Q: What is the target?

A: It is MoaE, a molybdenum cofactor biosynthesis protein from Chloroflexota. The site is an exposed beta strand with neighboring helices and loops.

Q: The sequences are these.

Target: MVETRREDFCVDEIIKKMKSPKSGALSIYLGTVREFPEGVGLEFEESSRAAQILGEIRERAIDRFEVEDVAIIHRVGFLGISENIVLVAVSAAHRESAFSACKSIIDDIKDLHKSWGREVWKQKST

Starting minibinder: GVRLYAAGPGFDDEEFFEEFLEYEDDDPYINWYAFAIDFDGDDDVSEEEFEAALRELRENIERIQQ

Modelled complex:
């Protein structure tokens, strides 16, 4: 599945919805908002283009790797420090396939983040 | 059996880092965490064992958000 949403997600709930979550291995990447100087969080605008790219990322991973299912959940809106941003989960019969697919997906998401999302900064006091 | 692995800021599973997943902490705005649940040919994984692995995963995630 691929989803963009404003609401937080529960990783265990997403995994339970995957096809064959117990076969071989699950590989999981979770991105959270890091504390950065003068920052209060990140903002990802709702974007049909970004949602389409996430769908394409999933389809490429399924086409390239021997995996059983791929889930990508990405949040939109304002996300404060330590909040969940994105979950990638891959199930496969072989753990090497799950790991390789997951790494490929994250690299593609990092590329997407070059043009989607922005830092939100503390307002200066004068 | 069922095994959970974790890597990222605040996790120090050296075996997991060396063998399967490398993450690079070069993103100034996002902390990336890697987890794996390995069923490793265990045909007898019960629903209770699976649920226990998911609870452990949830607990690890809650720890990084404190």
């Amino acid at each position: 599945m691929v989803e963009t949403r404003r609401e937080d997600f529960c990783v265990d709930e997403i995994i339970k919805k995957m096809k064959s979550p117990k076969s071989g291995a699950l590989s999981i990447y979770l991105g959270t908002v890091r504390e950065f100087p003068e920052g209060v969080g990140l903002e990802f605008e709702e974007s049909s283009r970004a949602a389409q790219i996430l769908g394409e990322i999933r389809e490429r991973a399924i086409d390239r790797f021997e995996v059983e299912d791929v889930a990508i959940i990405h949040r939109v809106g304002f996300l404060g420090i330590s909040e969940n941003i994105v979950l990638v989960a891959v199930s496969a019969a072989h753990r090497e396939s799950a790991f390789s697919a997951c790494k490929s997906i994250i690299d593609d998401i990092k590329d997407l983040h070059k043009s989607w999302g922005r830092e939100v900064w503390k307002q200066k006091s004068t | 059996g069922v095994r959970l692995y974790a890597a990222g800021p605040g996790f120090d599973d050296e075996e997991f880092f060396e063998e399967f997943l490398e993450y690079e902490d070069d993103d100034p705005y996002i902390n990336w965490y890697a987890f794996a649940i390995d069923f490793d040919g265990d045909d007898d994984v019960s629903e209770e064992e699976f649920e226990a692995a998911l609870r452990e995963l949830r607990e690890n995630i809650e720890r990084i958000q404190q």

How do they meet?

A: Binder residues 29 to 39 run along the target strand, pairing backbone to backbone, while a binder helix lies against the target helix bearing Val11 and Asp12. All structures here, and all effects on binding, come from computation rather than experiment. Each design alters the binder and is compared with the incumbent, the leading design at that point.

Q: What does Gln65Asn do?

A: By the model, binding is about as likely as before. At the end of the binder helix, glutamine hydrogen-bonds to target Asn84, whereas the shorter asparagine only grazes target Ser82. That bond appears dispensable, and the starting design remains the incumbent.

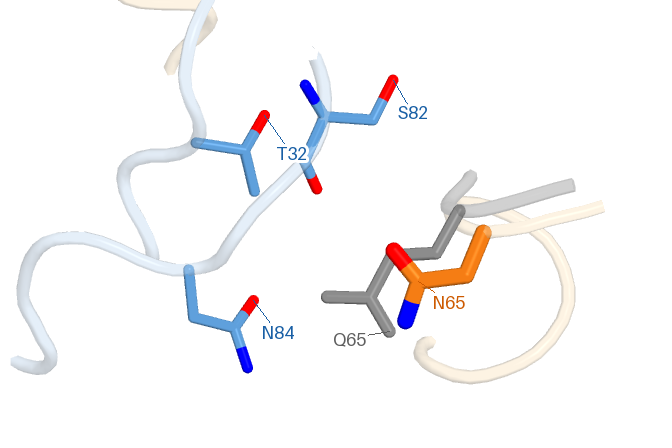
Gln65Asn near target Thr32, Ser82 and Asn84, with the old side chain gray, the new one orange and target residues blue. Throughout, dashed lines are the polar contacts of just the one model drawn; only those that persist from model to model count as bonds in the text.

Q: And Phe39Ser, in the loop after the pairing strand?

A: The predicted chance of binding holds level. Serine gives up the ring's packing against target Lys22 through Leu26, but keeps the backbone pairing with target Gly24 and adds a side-chain hydrogen bond to it. The polar contact may offset the lost packing.

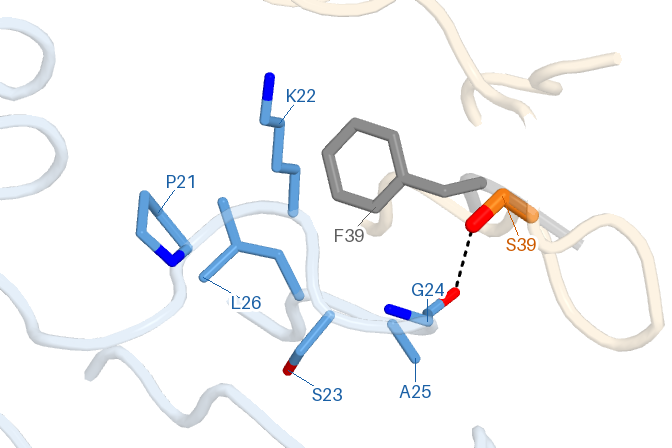
Phe39Ser beside target residues Pro21 through Leu26.

Q: What about Tyr29Asn/Phe35Asp?

A: The model finds this design no more or less likely to bind. In the binder's loop, Asn29 loses target Phe36 but hydrogen-bonds to target Glu119. In its strand, Asp35 keeps target Ile28 and loses target Leu30. Both retain their backbone pairing, which may be why they can do without rings.

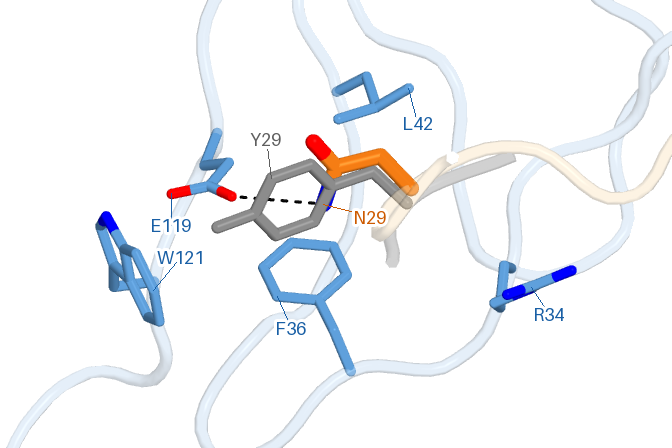
Tyr29Asn with target Arg34, Phe36, Leu42 and Glu119.

Q: How does Phe50Val fare, in the helix?

A: The modelled likelihood of binding hardly moves. Phenylalanine rests against target Pro21 and Lys22, while the smaller valine makes no lasting contact, so this packing seems optional.

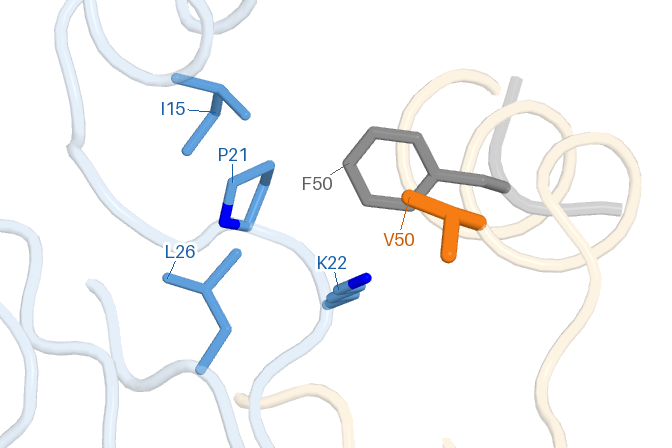
Phe50Val near target Ile15, Pro21, Lys22 and Leu26.

Q: And Asp25Asn/Ala34Arg?

A: Binding is predicted to be about equally likely. Neutralizing binder loop residue Asp25 removes its salt bridge to target Arg34. The binder's new strand arginine touches target Tyr29, as alanine does, and also hydrogen-bonds to it. The changes may cancel, or both may matter little.

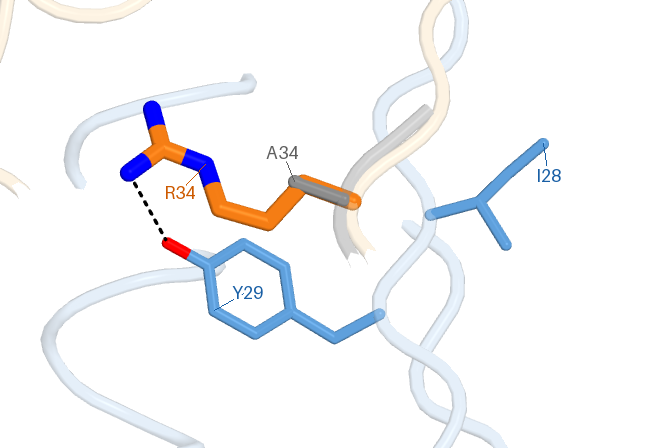
Ala34Arg beside target Ile28 and Tyr29.

Q: What happens with Tyr29Phe/Asn31Asp?

A: The model sees no real change in the chance of binding. Binder Phe29 keeps tyrosine's contacts with target Phe36, Leu42 and Glu119. Binder Asp31, in the strand, adds a salt bridge to target Arg34, yet the complementary charge brings the pair no evident benefit.

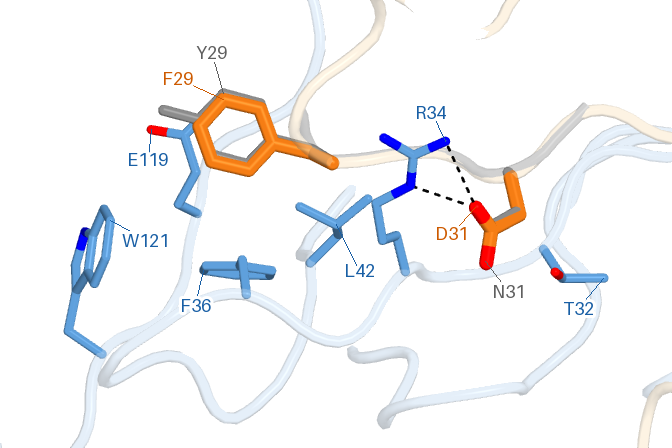
Tyr29Phe/Asn31Asp with target Thr32, Arg34, Phe36 and Leu42.

Q: What about Glu47Met, in the helix?

A: It is as likely to bind as the incumbent, by the model. Glutamate's salt bridge to target Lys22 disappears, and uncharged methionine merely brushes target Lys19. An exposed salt bridge competes with water, which may explain the small cost.

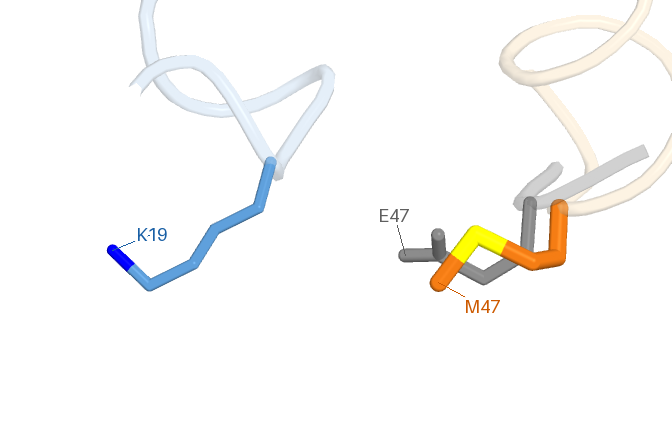
Glu47Met near target Lys19, with the old binder laid onto the new pose.

Q: And Phe16Leu/Asp27Gln, both in a loop?

A: Predicted binding is neither more nor less likely. Binder Leu16 lacks the ring's contact with target Phe99. Binder Gln27 trades a backbone hydrogen bond to target Arg34 for packing against target Lys110, while binder Ile30 picks up a bond to that arginine, perhaps compensating. The starting design is still the incumbent.

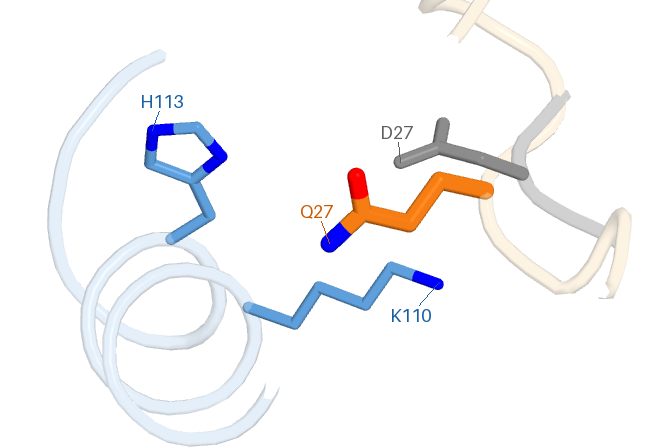
Asp27Gln near target Lys110 and His113.

Q: What does Asp40Glu do?

A: This design is more likely to bind, by the model, and becomes the incumbent. Aspartate, in the loop beyond the strand, only skims target Gly24. Glutamate pairs with that residue's backbone, lies against target His94, and forms a salt bridge and hydrogen bond with target Arg95, though it also nears the like charge of target Glu96. Its extra carbon plausibly supplies the reach, but contacts shift elsewhere too, so the cause of the gain is uncertain.

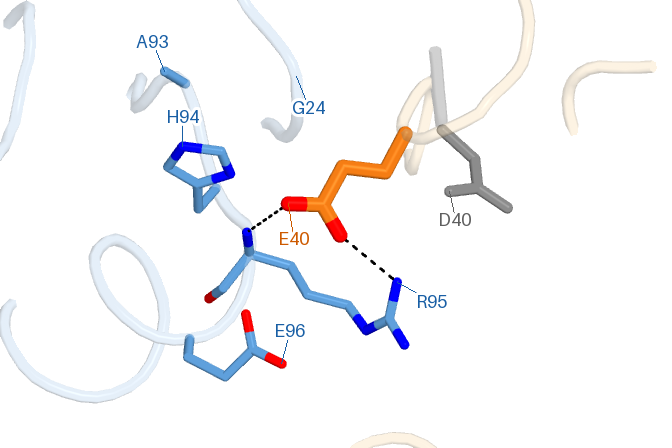
Asp40Glu with target Gly24, His94, Arg95 and Glu96.

Q: With Glu40 in place, what about Leu57Pro?

A: The model makes it less likely to bind, so it is dropped. Leucine sits against target Val11 and Asp12, and proline loses both. Proline also lacks the backbone hydrogen a helix needs, so it probably disturbs the binder helix as well.

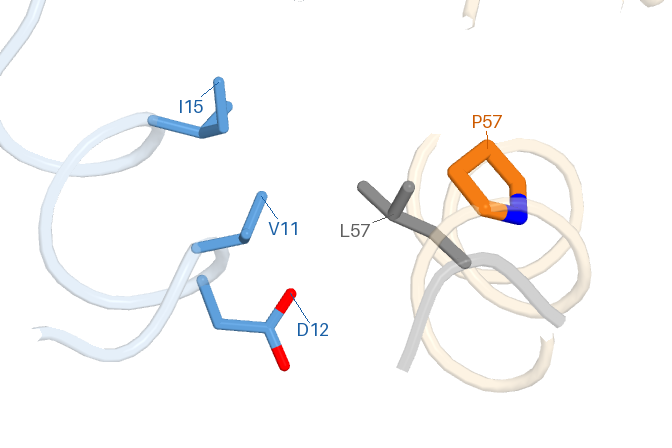
Leu57Pro facing target Val11, Asp12 and Ile15.

Q: And Asn31Tyr/Gln65Glu?

A: Binding stays about as likely in the prediction. Binder Tyr31 keeps the backbone pairing with target Thr32 and still leans on target Arg34, without asparagine's hydrogen bond. Binder Glu65 lets go of target Ser82 and Asn84. These polar contacts appear expendable.

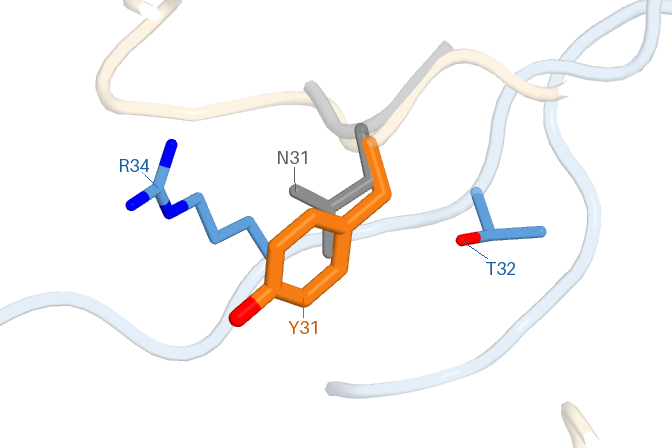
Asn31Tyr beside target Thr32 and Arg34.

Q: What of Glu24Asp/Asp26Thr, in the loop before the strand?

A: The computed chance of binding is essentially unchanged. Both original acids are at the fringe of target Lys110, and neither replacement holds a contact, so there seems little to lose.

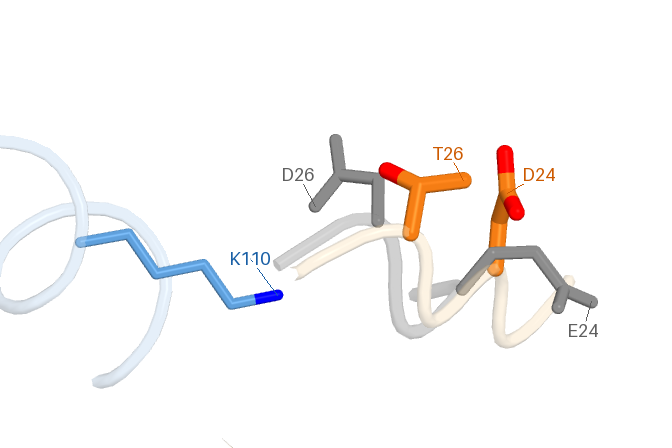
Glu24Asp/Asp26Thr near target Lys110.

Q: How does Ile30Ser do, at the start of the strand?

A: By the model, it is about as likely to bind. Isoleucine fits against target Gly31, Leu42 and Ile85. Small, polar serine abandons that hydrophobic patch, while its backbone hydrogen-bonds to target Arg34. The contacts do not clearly explain why this costs so little.

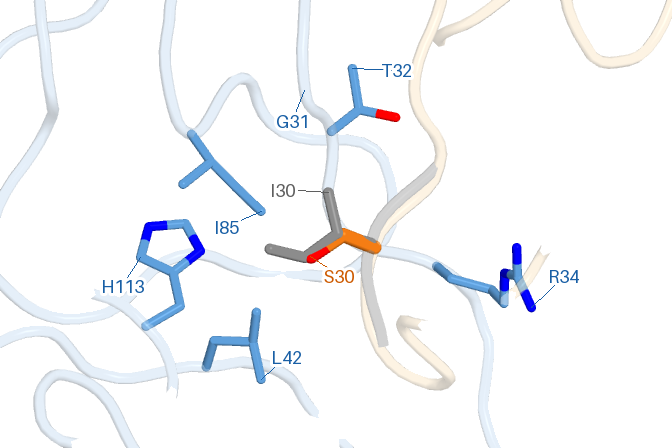
Ile30Ser with target Gly31, Arg34, Leu42 and Ile85.

Q: And Phe17Tyr?

A: It leaves the predicted likelihood of binding where it is. The loop phenylalanine touches target Phe99, but tyrosine, with its added hydroxyl, stays clear of the target. That ring contact looks unnecessary.

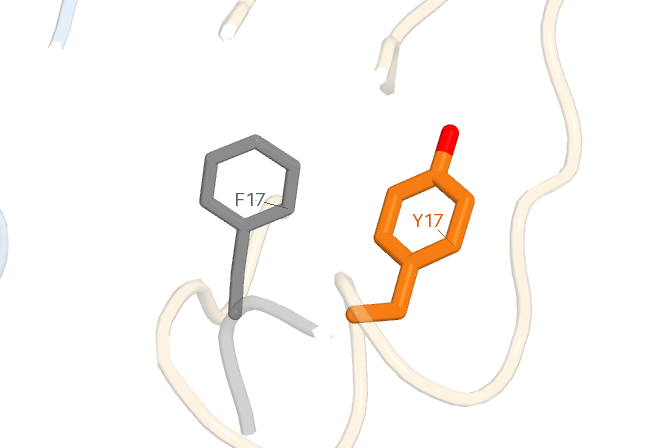
Phe17Tyr, with the old binder laid onto the new pose and no target residue close enough to draw.

Q: What about Glu40His?

A: The model rates binding about equally likely. Histidine keeps none of glutamate's contacts with target Gly24, His94 or Arg95, and it also avoids the like charge of target Glu96. The salt bridge alone therefore cannot readily explain glutamate's advantage over aspartate. The incumbent keeps Glu40.

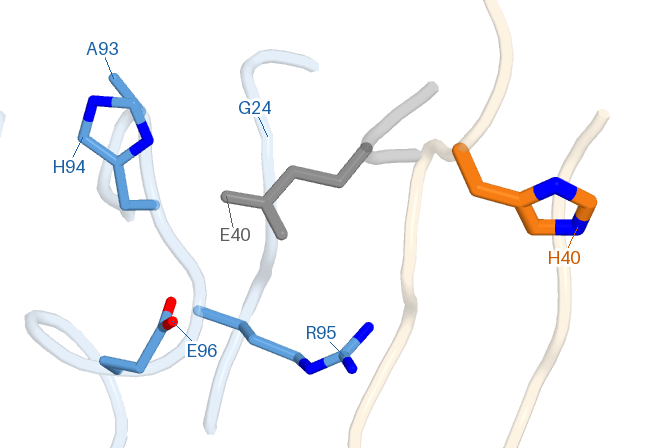
Glu40His near target Gly24, His94, Arg95 and Glu96.

Q: And Tyr29Phe/Gln65Asn?

A: Binding becomes more likely, by the model, and this is the new incumbent, with Glu40 retained. Binder Phe29 preserves the packing against target Phe36, Leu42 and Glu119. Binder Asn65 keeps glutamine's hydrogen bonds to target Ser82 and Asn84. Nearby, binder Ile64 now meets target Thr32 and binder Gln66 bonds to target Ser82, suggesting a better-seated helix end. Both substitutions appear in earlier, neutral designs, so neither can take sole credit.

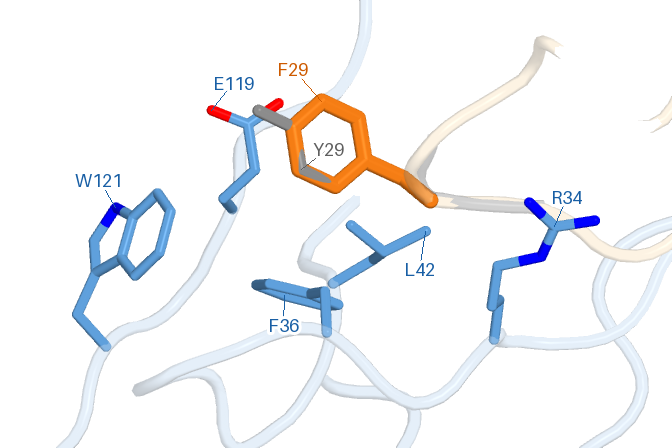
Tyr29Phe with target Arg34, Phe36, Leu42 and Glu119.

Q: What does Asp27Gln/Phe39Asn do?

A: The design is far less likely to bind, by the model, and is set aside. Binder Gln27 loses the backbone hydrogen bond to target Arg34. Binder Asn39 holds target Gly24 but gives up target Lys19, Ser23 and Leu26. Loosening both ends of the strand together may be too much. Gln27 and a small polar residue at 39 are each tolerated in earlier designs, so the blame cannot be assigned to one.

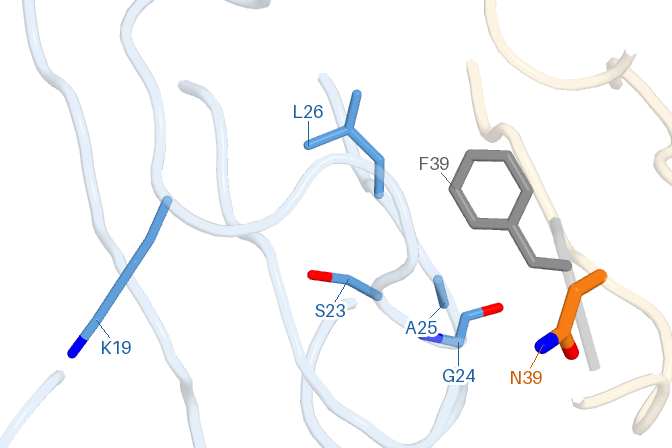
Phe39Asn with target Lys19, Ser23, Gly24 and Leu26.

Q: And Phe35Tyr/Leu54Gln?

A: The prediction is that it is less likely to bind, and the incumbent stands. Binder Tyr35 keeps target Ile28 but loses target Leu30. In the helix, binder Gln54 retains target Ile15 while losing target Asp12 and Lys16. Added polarity may weaken packing between the helices. The earlier tolerance of Asp35 points toward position 54, but no design isolates it.

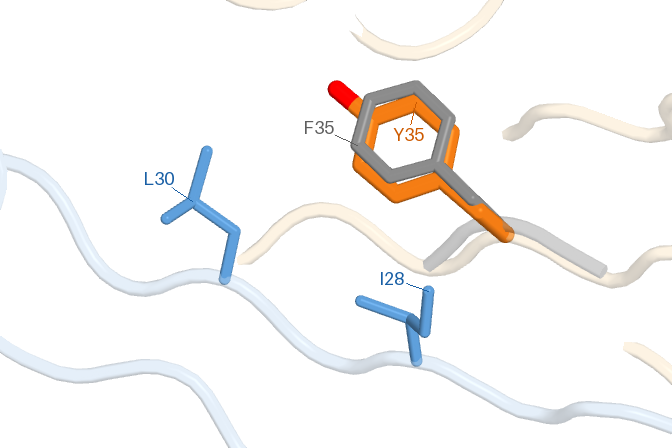
Phe35Tyr beside target Ile28 and Leu30.

Q: Which design comes out best overall?

A: The one carrying Tyr29Phe/Asp40Glu/Gln65Asn. By the model, it is far more likely to bind than the starting design, and its interface is predicted with confidence.

Its sequence: GVRLYAAGPGFDDEEFFEEFLEYEDDDPFINWYAFAIDFEGDDDVSEEEFEAALRELRENIERINQ

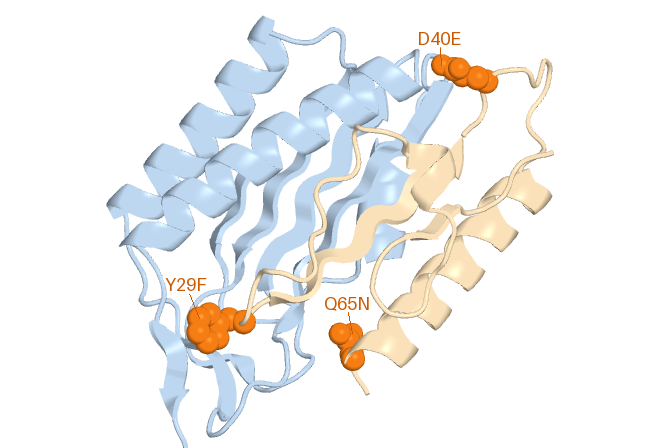
The whole final complex, with the target pale blue, the binder pale orange and side chains that differ from the start as orange spheres.

Q: So what does this target want from a binder?

A: The predictions favor a strand that pairs with the target's exposed backbone, from Gly24 to Arg34, through binder positions 29, 31, 33, 35, 37, 39 and 40. Side chains at several of these can vary while the pairing survives. Binder Trp32 supplies a large hydrophobic group against target Leu30, Val86 and Ile106, though no substitution tests it.

They also favor an intact helix with hydrophobic side chains, binder Leu54, Leu57 and the untested Ile61, facing target Val11, Asp12 and Ile15. Glutamate is preferred to aspartate at binder position 40, near target Arg95, with histidine doing about as well. Phenylalanine at 29 and asparagine at 65 are favored together.

Peripheral salt bridges and individual ring contacts mostly make little predicted difference. The changes to avoid are proline at 57, polar substitutions at 35 and 54 together, and Gln27 combined with Asn39.